Tuning a nanobody against cytidylate kinase

The target was cytidylate kinase from Staphylothermus marinus: MVVIVISGPPGGGKTTQARRVAEYFSLRYYSAGMIFREIARSRGLSLEELSIIAANDPSIDIEIDKRTYEEALKGNVVLDGHLTAWIVSNIADIKIYVTAPLHIRIKRIAERDNIDLNKAMHETIIREYVQKKRFMEYYGIDIDDLSIFDLVINTEKLSVEKTFNIIREFIEKFLKE

The starting binder was this nanobody: EVQLVESGGGLVQPGGSLRLSCAASGFISSFYDMAWYRQAPGKGRELVAGILNGLIDYYADSVKGRFTISRDNAKNTLYLQMNSLRPEDTAVYYCAALKSPYSRRRLEYDYWGQGTLVTVSS

Every structure and binding effect here came from computation, not measurement. Residues are numbered sequentially along each chain, not by an antibody scheme.

Let's look at the site. The binder's CDR2 and nearby framework lay against target helices bearing Lys66, Tyr69, Leu73, Tyr138 and Tyr139. CDR1 reached target Trp86 and Asn90, while CDR3 ran along the target loops from Ser89 to Asp93 and around Ile141 and Ile148. Each step was built on the current lead, at first the starting design.

Step 1. When Tyr58Ile + Tyr102Phe was modeled, the complex was destabilized, and the pair was dropped. In CDR2, Tyr58 had hydrogen-bonded to target Tyr69 and leaned on Leu73; in CDR3, Tyr102 had rested against target Asp145 and Ile148. Both hydroxyls were removed, but the variant could not be placed reliably, leaving the cause open.

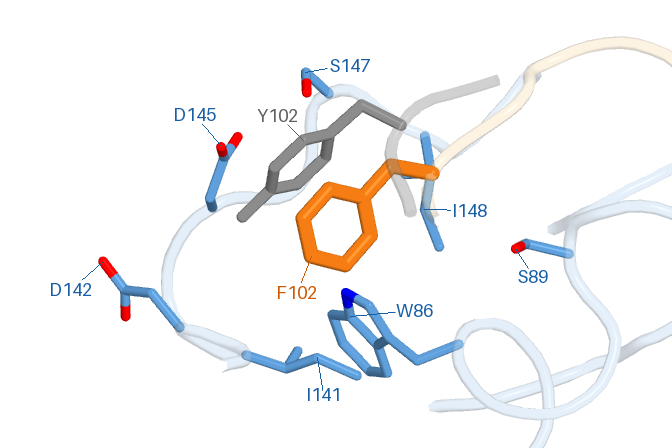
Tyr102Phe, with the old side chain gray, the new one orange, and target residues including Trp86, Asp145 and Ile148 blue. The close-ups each come from a single predicted structure, whose polar contacts are dashed; the text follows the consensus of the predictions, so the two can differ.

Step 2. When Tyr58Phe went into the binder, predicted affinity held, and the current lead stayed. The ring still met target Tyr69, without the hydrogen bond, and touched target Lys66 instead of Leu73. The hydroxyl therefore seemed dispensable.

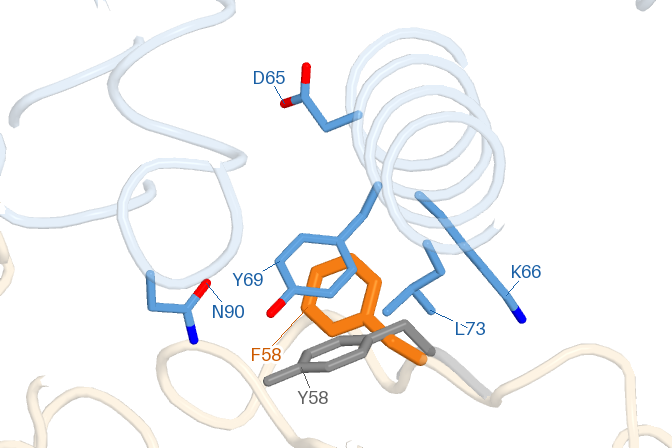
Tyr58Phe beside target Lys66, Tyr69 and Leu73.

Step 3. The binder with Leu55Tyr underperformed the current lead in predicted binding and was set aside. This CDR2 leucine had nestled against target Tyr138. A bulky ring may have fitted poorly there, though no trustworthy structure emerged to confirm it.

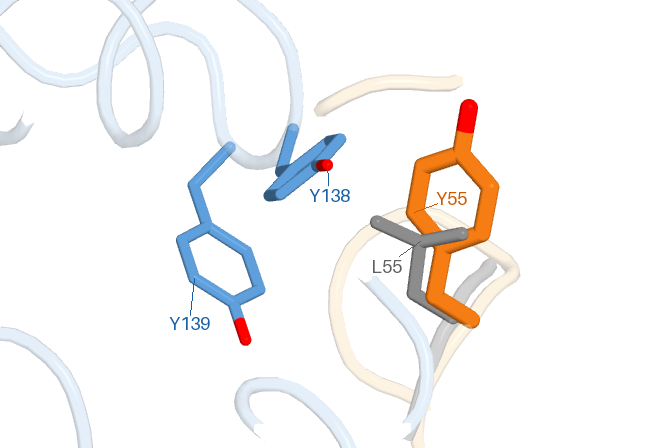
Leu55Tyr with target Tyr138 and Tyr139.

Step 4. In the Tyr58Ile + Tyr102Phe + Arg106Lys + Leu107Gly variant, modeled recognition of the target was intact, and the current lead remained. In CDR3, Lys106 traded a hydrogen bond to the target's Ile91 backbone for a salt bridge with Asp93, and Gly107 bonded backbone to backbone with target Asn90. Together, these two changes apparently offset the cost of the pair from step 1.

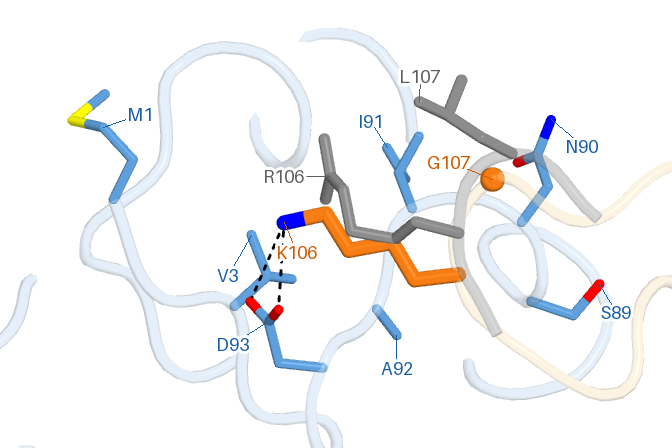
Arg106Lys + Leu107Gly near target Asn90, Ile91 and Asp93.

Step 5. Here was the call for Tyr32Arg + Leu98Ser + Lys99Arg + Tyr102Phe: predicted binding was flat, so none was kept. In CDR1, Tyr32 had bonded to the target backbone at Trp86; arginine did so at Tyr139. Phe102 settled among target Trp86, Ile141 and Ile148, suitably greasy neighbors, while binder Ser98 and Arg99 made no lasting contact.

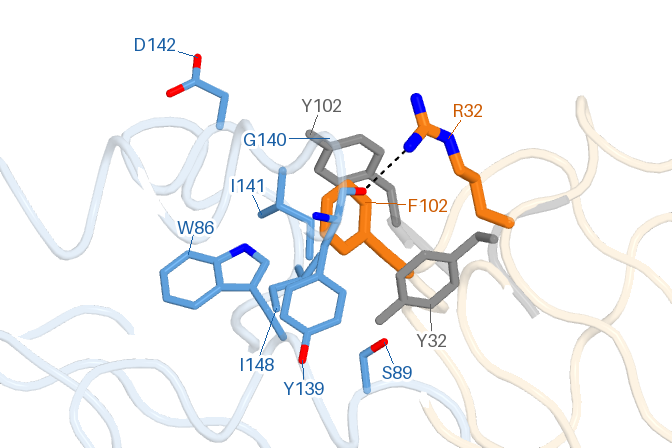
Tyr32Arg + Tyr102Phe among target Trp86, Tyr139, Ile141 and Ile148.

Step 6. In the Tyr32Arg + Tyr102Phe variant, computed recognition about equaled that of the current lead, which stayed. The tyrosines had touched target Ile141 and Ile148, respectively, but where their replacements sat was uncertain. Comparison with step 5 suggested that the changes at binder positions 98 and 99 had together mattered little.

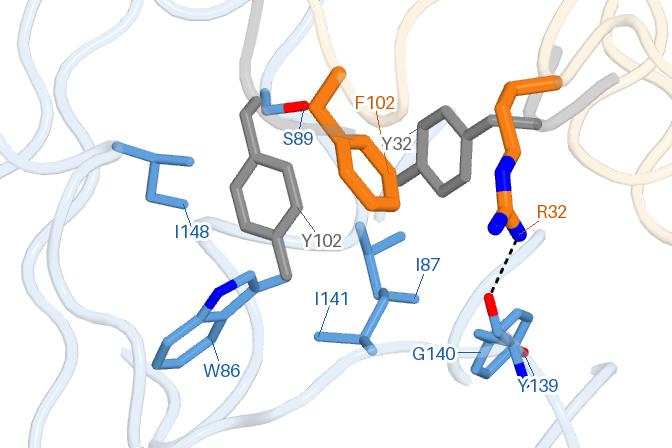
Tyr32Arg + Tyr102Phe with target Trp86, Ile87, Ile141 and Ile148.

Step 7. When Tyr32Arg + Arg106Lys was modeled, the complex was stabilized, and this became the current lead. Arg32 hydrogen-bonded to the target backbone at Ile87 as well as Trp86. Lys106 lay along target Ile91 and Ala92 and paired its positive charge with Asp93. Either could have helped; neither was tested alone.

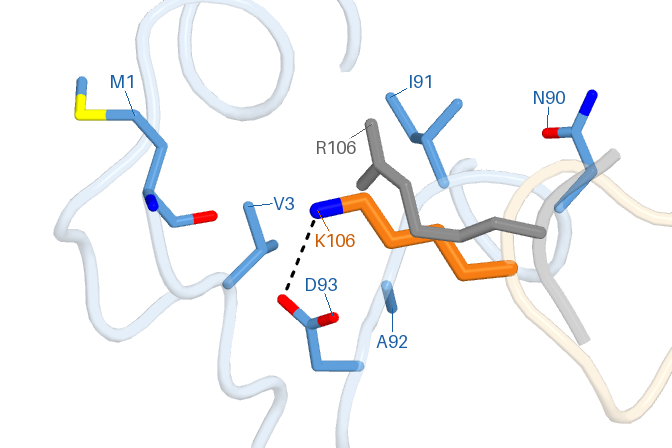
Arg106Lys beside target Ile91, Ala92 and Asp93.

Step 8. With Asp33Gln + Asp57Gln + Leu98Thr + Arg104Gln in the binder, predicted affinity held, and nothing was carried forward. Gln33 gave up a hydrogen bond to target Asn90, and Gln57 a salt bridge to target Lys66, while Gln104 still bonded to target Lys95 and Ser147. Those lost polar links appeared expendable in this combination.

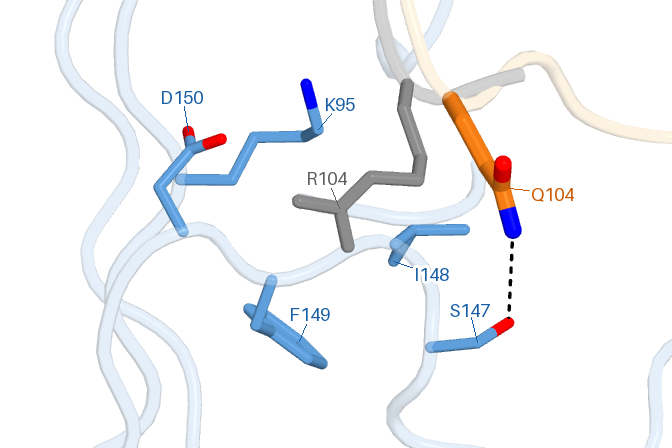
Arg104Gln near target Lys95, Ser147 and Ile148.

Step 9. The binder with Asn53Met + Ser103Thr + Arg105Thr + Lys106Tyr fell far below the current lead in predicted binding and was discarded. Methionine could not reproduce Asn53's hydrogen bond to the target's Tyr139 backbone, nor tyrosine Lys106's salt bridge to target Asp93. Both were plausible costs, but with simultaneous changes and no dependable structure, blame could not be assigned.

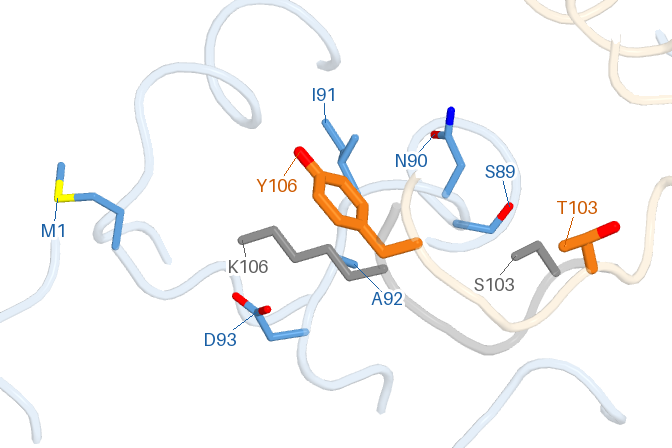
Ser103Thr + Lys106Tyr with target Ser89, Asn90, Ile91 and Asp93.

Step 10. In the Leu55Ile variant, modeled recognition was better, and the change joined the current lead. Leucine had touched target Tyr138 and Tyr139; isoleucine kept Tyr138 and reached target Ile62 instead. Since the two are equal in size, and tyrosine had fared worse, shape probably mattered here.

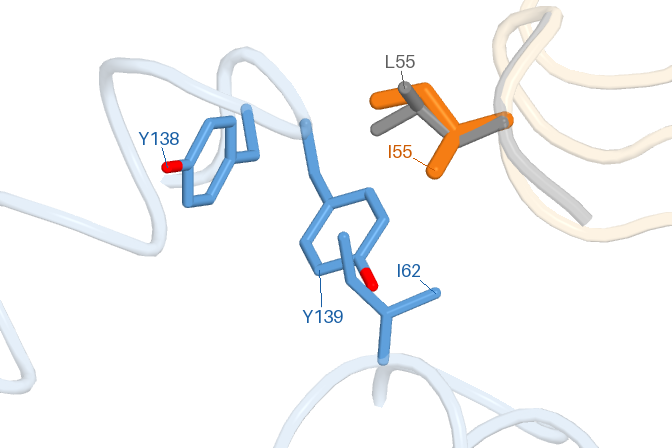
Leu55Ile among target Ile62, Tyr138 and Tyr139.

Step 11. The call for Ile55Leu + Leu98Ser + Tyr102Phe + Lys106Arg was that predicted binding went sharply down, so the current lead stood. Leu55 lost target Ile62, reversing step 10. Phe102 lost a hydrogen bond to the target's Asp142 backbone and contact with Asp145 and Ile148. Arg106 retained the salt bridge to target Asp93, so that link evidently could not rescue the combination.

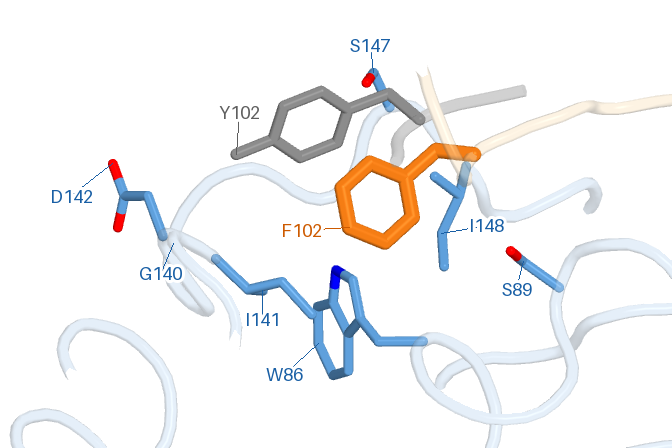
Tyr102Phe near target Trp86, Ile141, Asp142 and Ile148.

Step 12. In the Asp33Ser variant, computed recognition was poorer than in the current lead, and aspartate stayed. This CDR1 residue had hydrogen-bonded to target Asn90, whereas the shorter serine found no stable partner. Yet step 8 had tolerated losing that bond, so its loss alone did not explain the decline.

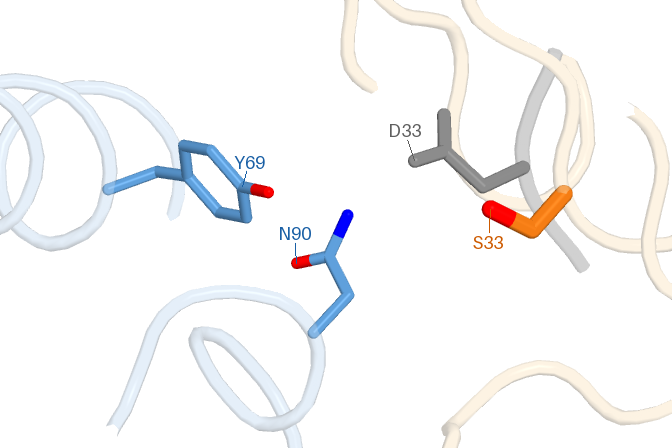
Asp33Ser with target Tyr69 and Asn90.

Step 13. When Asp33Asn + Asp57Thr + Tyr58Ile + Leu107Gly was modeled, the complex was stabilized, and all four entered the current lead. Asn33 let go of target Asn90, while Gly107 preserved the backbone bond to it. Thr57 replaced the salt bridge to target Lys66 with a hydrogen bond from its own backbone. The smaller Ile58 stayed against target Tyr69, now joined by binder Leu52. Repacking around that ring may have helped, but the gain belonged to the group.

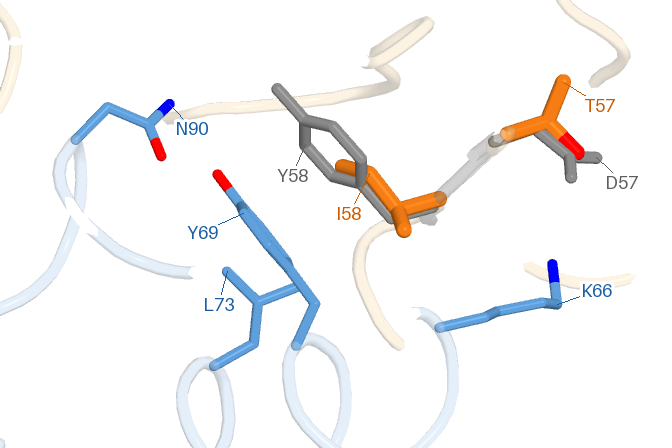
Asp57Thr + Tyr58Ile beside target Lys66, Tyr69 and Leu73.

Step 14. When Ile58Asp + Tyr109Gln went into the binder, predicted affinity fell steeply, and the pair was rejected. A charge replaced the hydrophobic side chain facing target Tyr69, and CDR3 lost the tyrosine that had bonded to target Asn90. Either might have hurt; the binding geometry was too uncertain to tell.

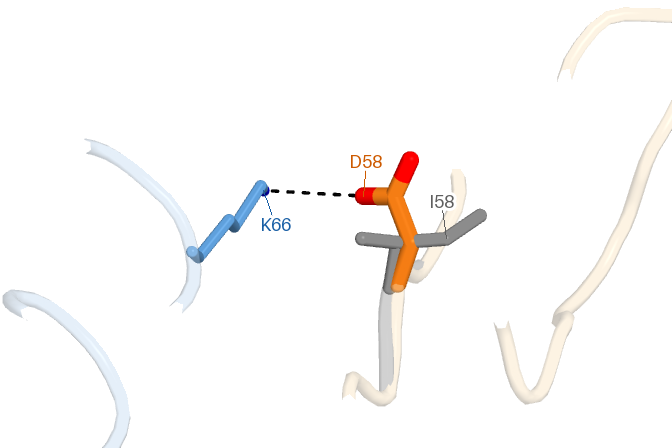
Ile58Asp with target Lys66, the old binder laid onto the new pose.

Step 15. The binder with Thr57Lys matched the current lead in predicted binding, and threonine was retained. Lysine only grazed target Lys66, and the backbone hydrogen bond disappeared. Tolerance of a like charge there suggested that binder position 57 was permissive.

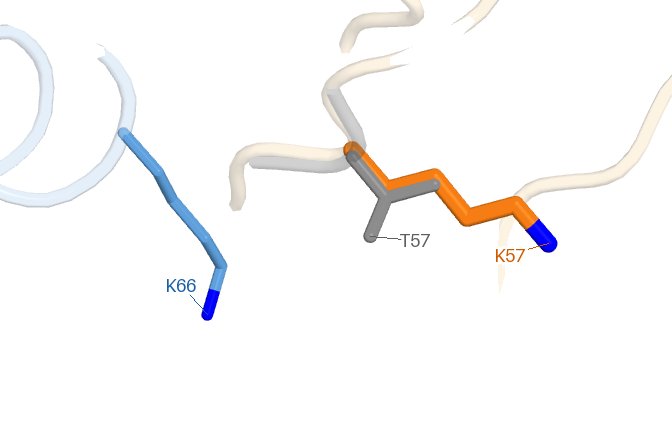
Thr57Lys beside target Lys66.

Step 16. In the Ile58Tyr variant, modeled recognition was slightly poorer, so isoleucine stayed. Tyrosine hydrogen-bonded to target Tyr69 and Asn90 and regained Leu73, but binder Leu52 lost its hold on target Tyr69. The added bonds perhaps did not repay the disturbed packing.

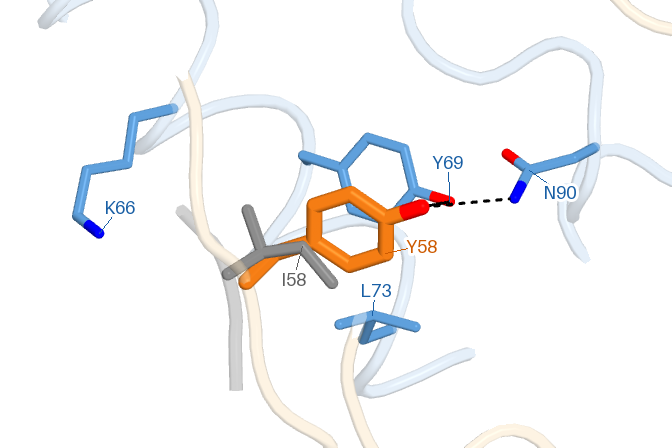
Ile58Tyr among target Tyr69, Leu73 and Asn90.

The best design overall came from step 13 and was predicted to bind far better than the start, with moderate confidence in its modeled interface. It carried Tyr32Arg + Asp33Asn + Leu55Ile + Asp57Thr + Tyr58Ile + Arg106Lys + Leu107Gly.

Its sequence was: EVQLVESGGGLVQPGGSLRLSCAASGFISSFRNMAWYRQAPGKGRELVAGILNGIITIYADSVKGRFTISRDNAKNTLYLQMNSLRPEDTAVYYCAALKSPYSRRKGEYDYWGQGTLVTVSS

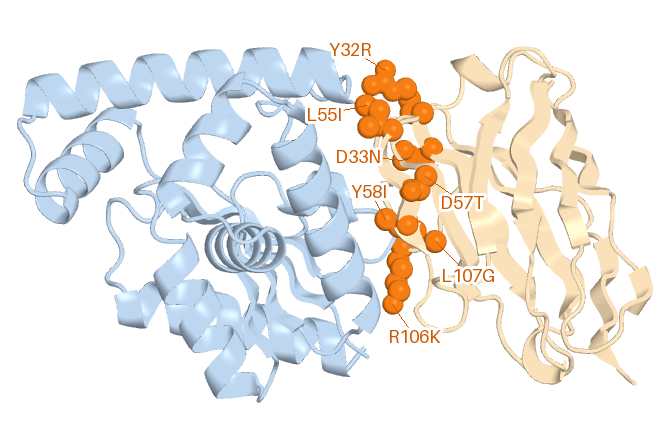
The whole final complex, target pale blue and binder pale orange, with side chains that differ from the start as orange spheres.

So what did this target want? Along its helices, the predictions favored aliphatic side chains in CDR2: Ile55 against target Ile62, the only gain from a single change, Ile56 beside it, and Leu52 and Ile58 against target Tyr69. The preference for Ile58 was slight and may have depended on its neighbors.

Elsewhere, the favored designs offered Arg32 to the target backbone, Lys106 to target Asp93, and an aromatic ring at position 102 to target Trp86, Ile141 and Ile148. The binder's Gly107 backbone and Tyr109 side chain held target Asn90, while binder position 57 accepted varied polar residues.

The predictions argued against tyrosine at binder position 55 and serine at 33. Less certainly, because these came in groups, they also disfavored aspartate at 58, tyrosine at 106, and giving up the binder's hydrogen-bonding Tyr109 or its Asn53 beside target Tyr139.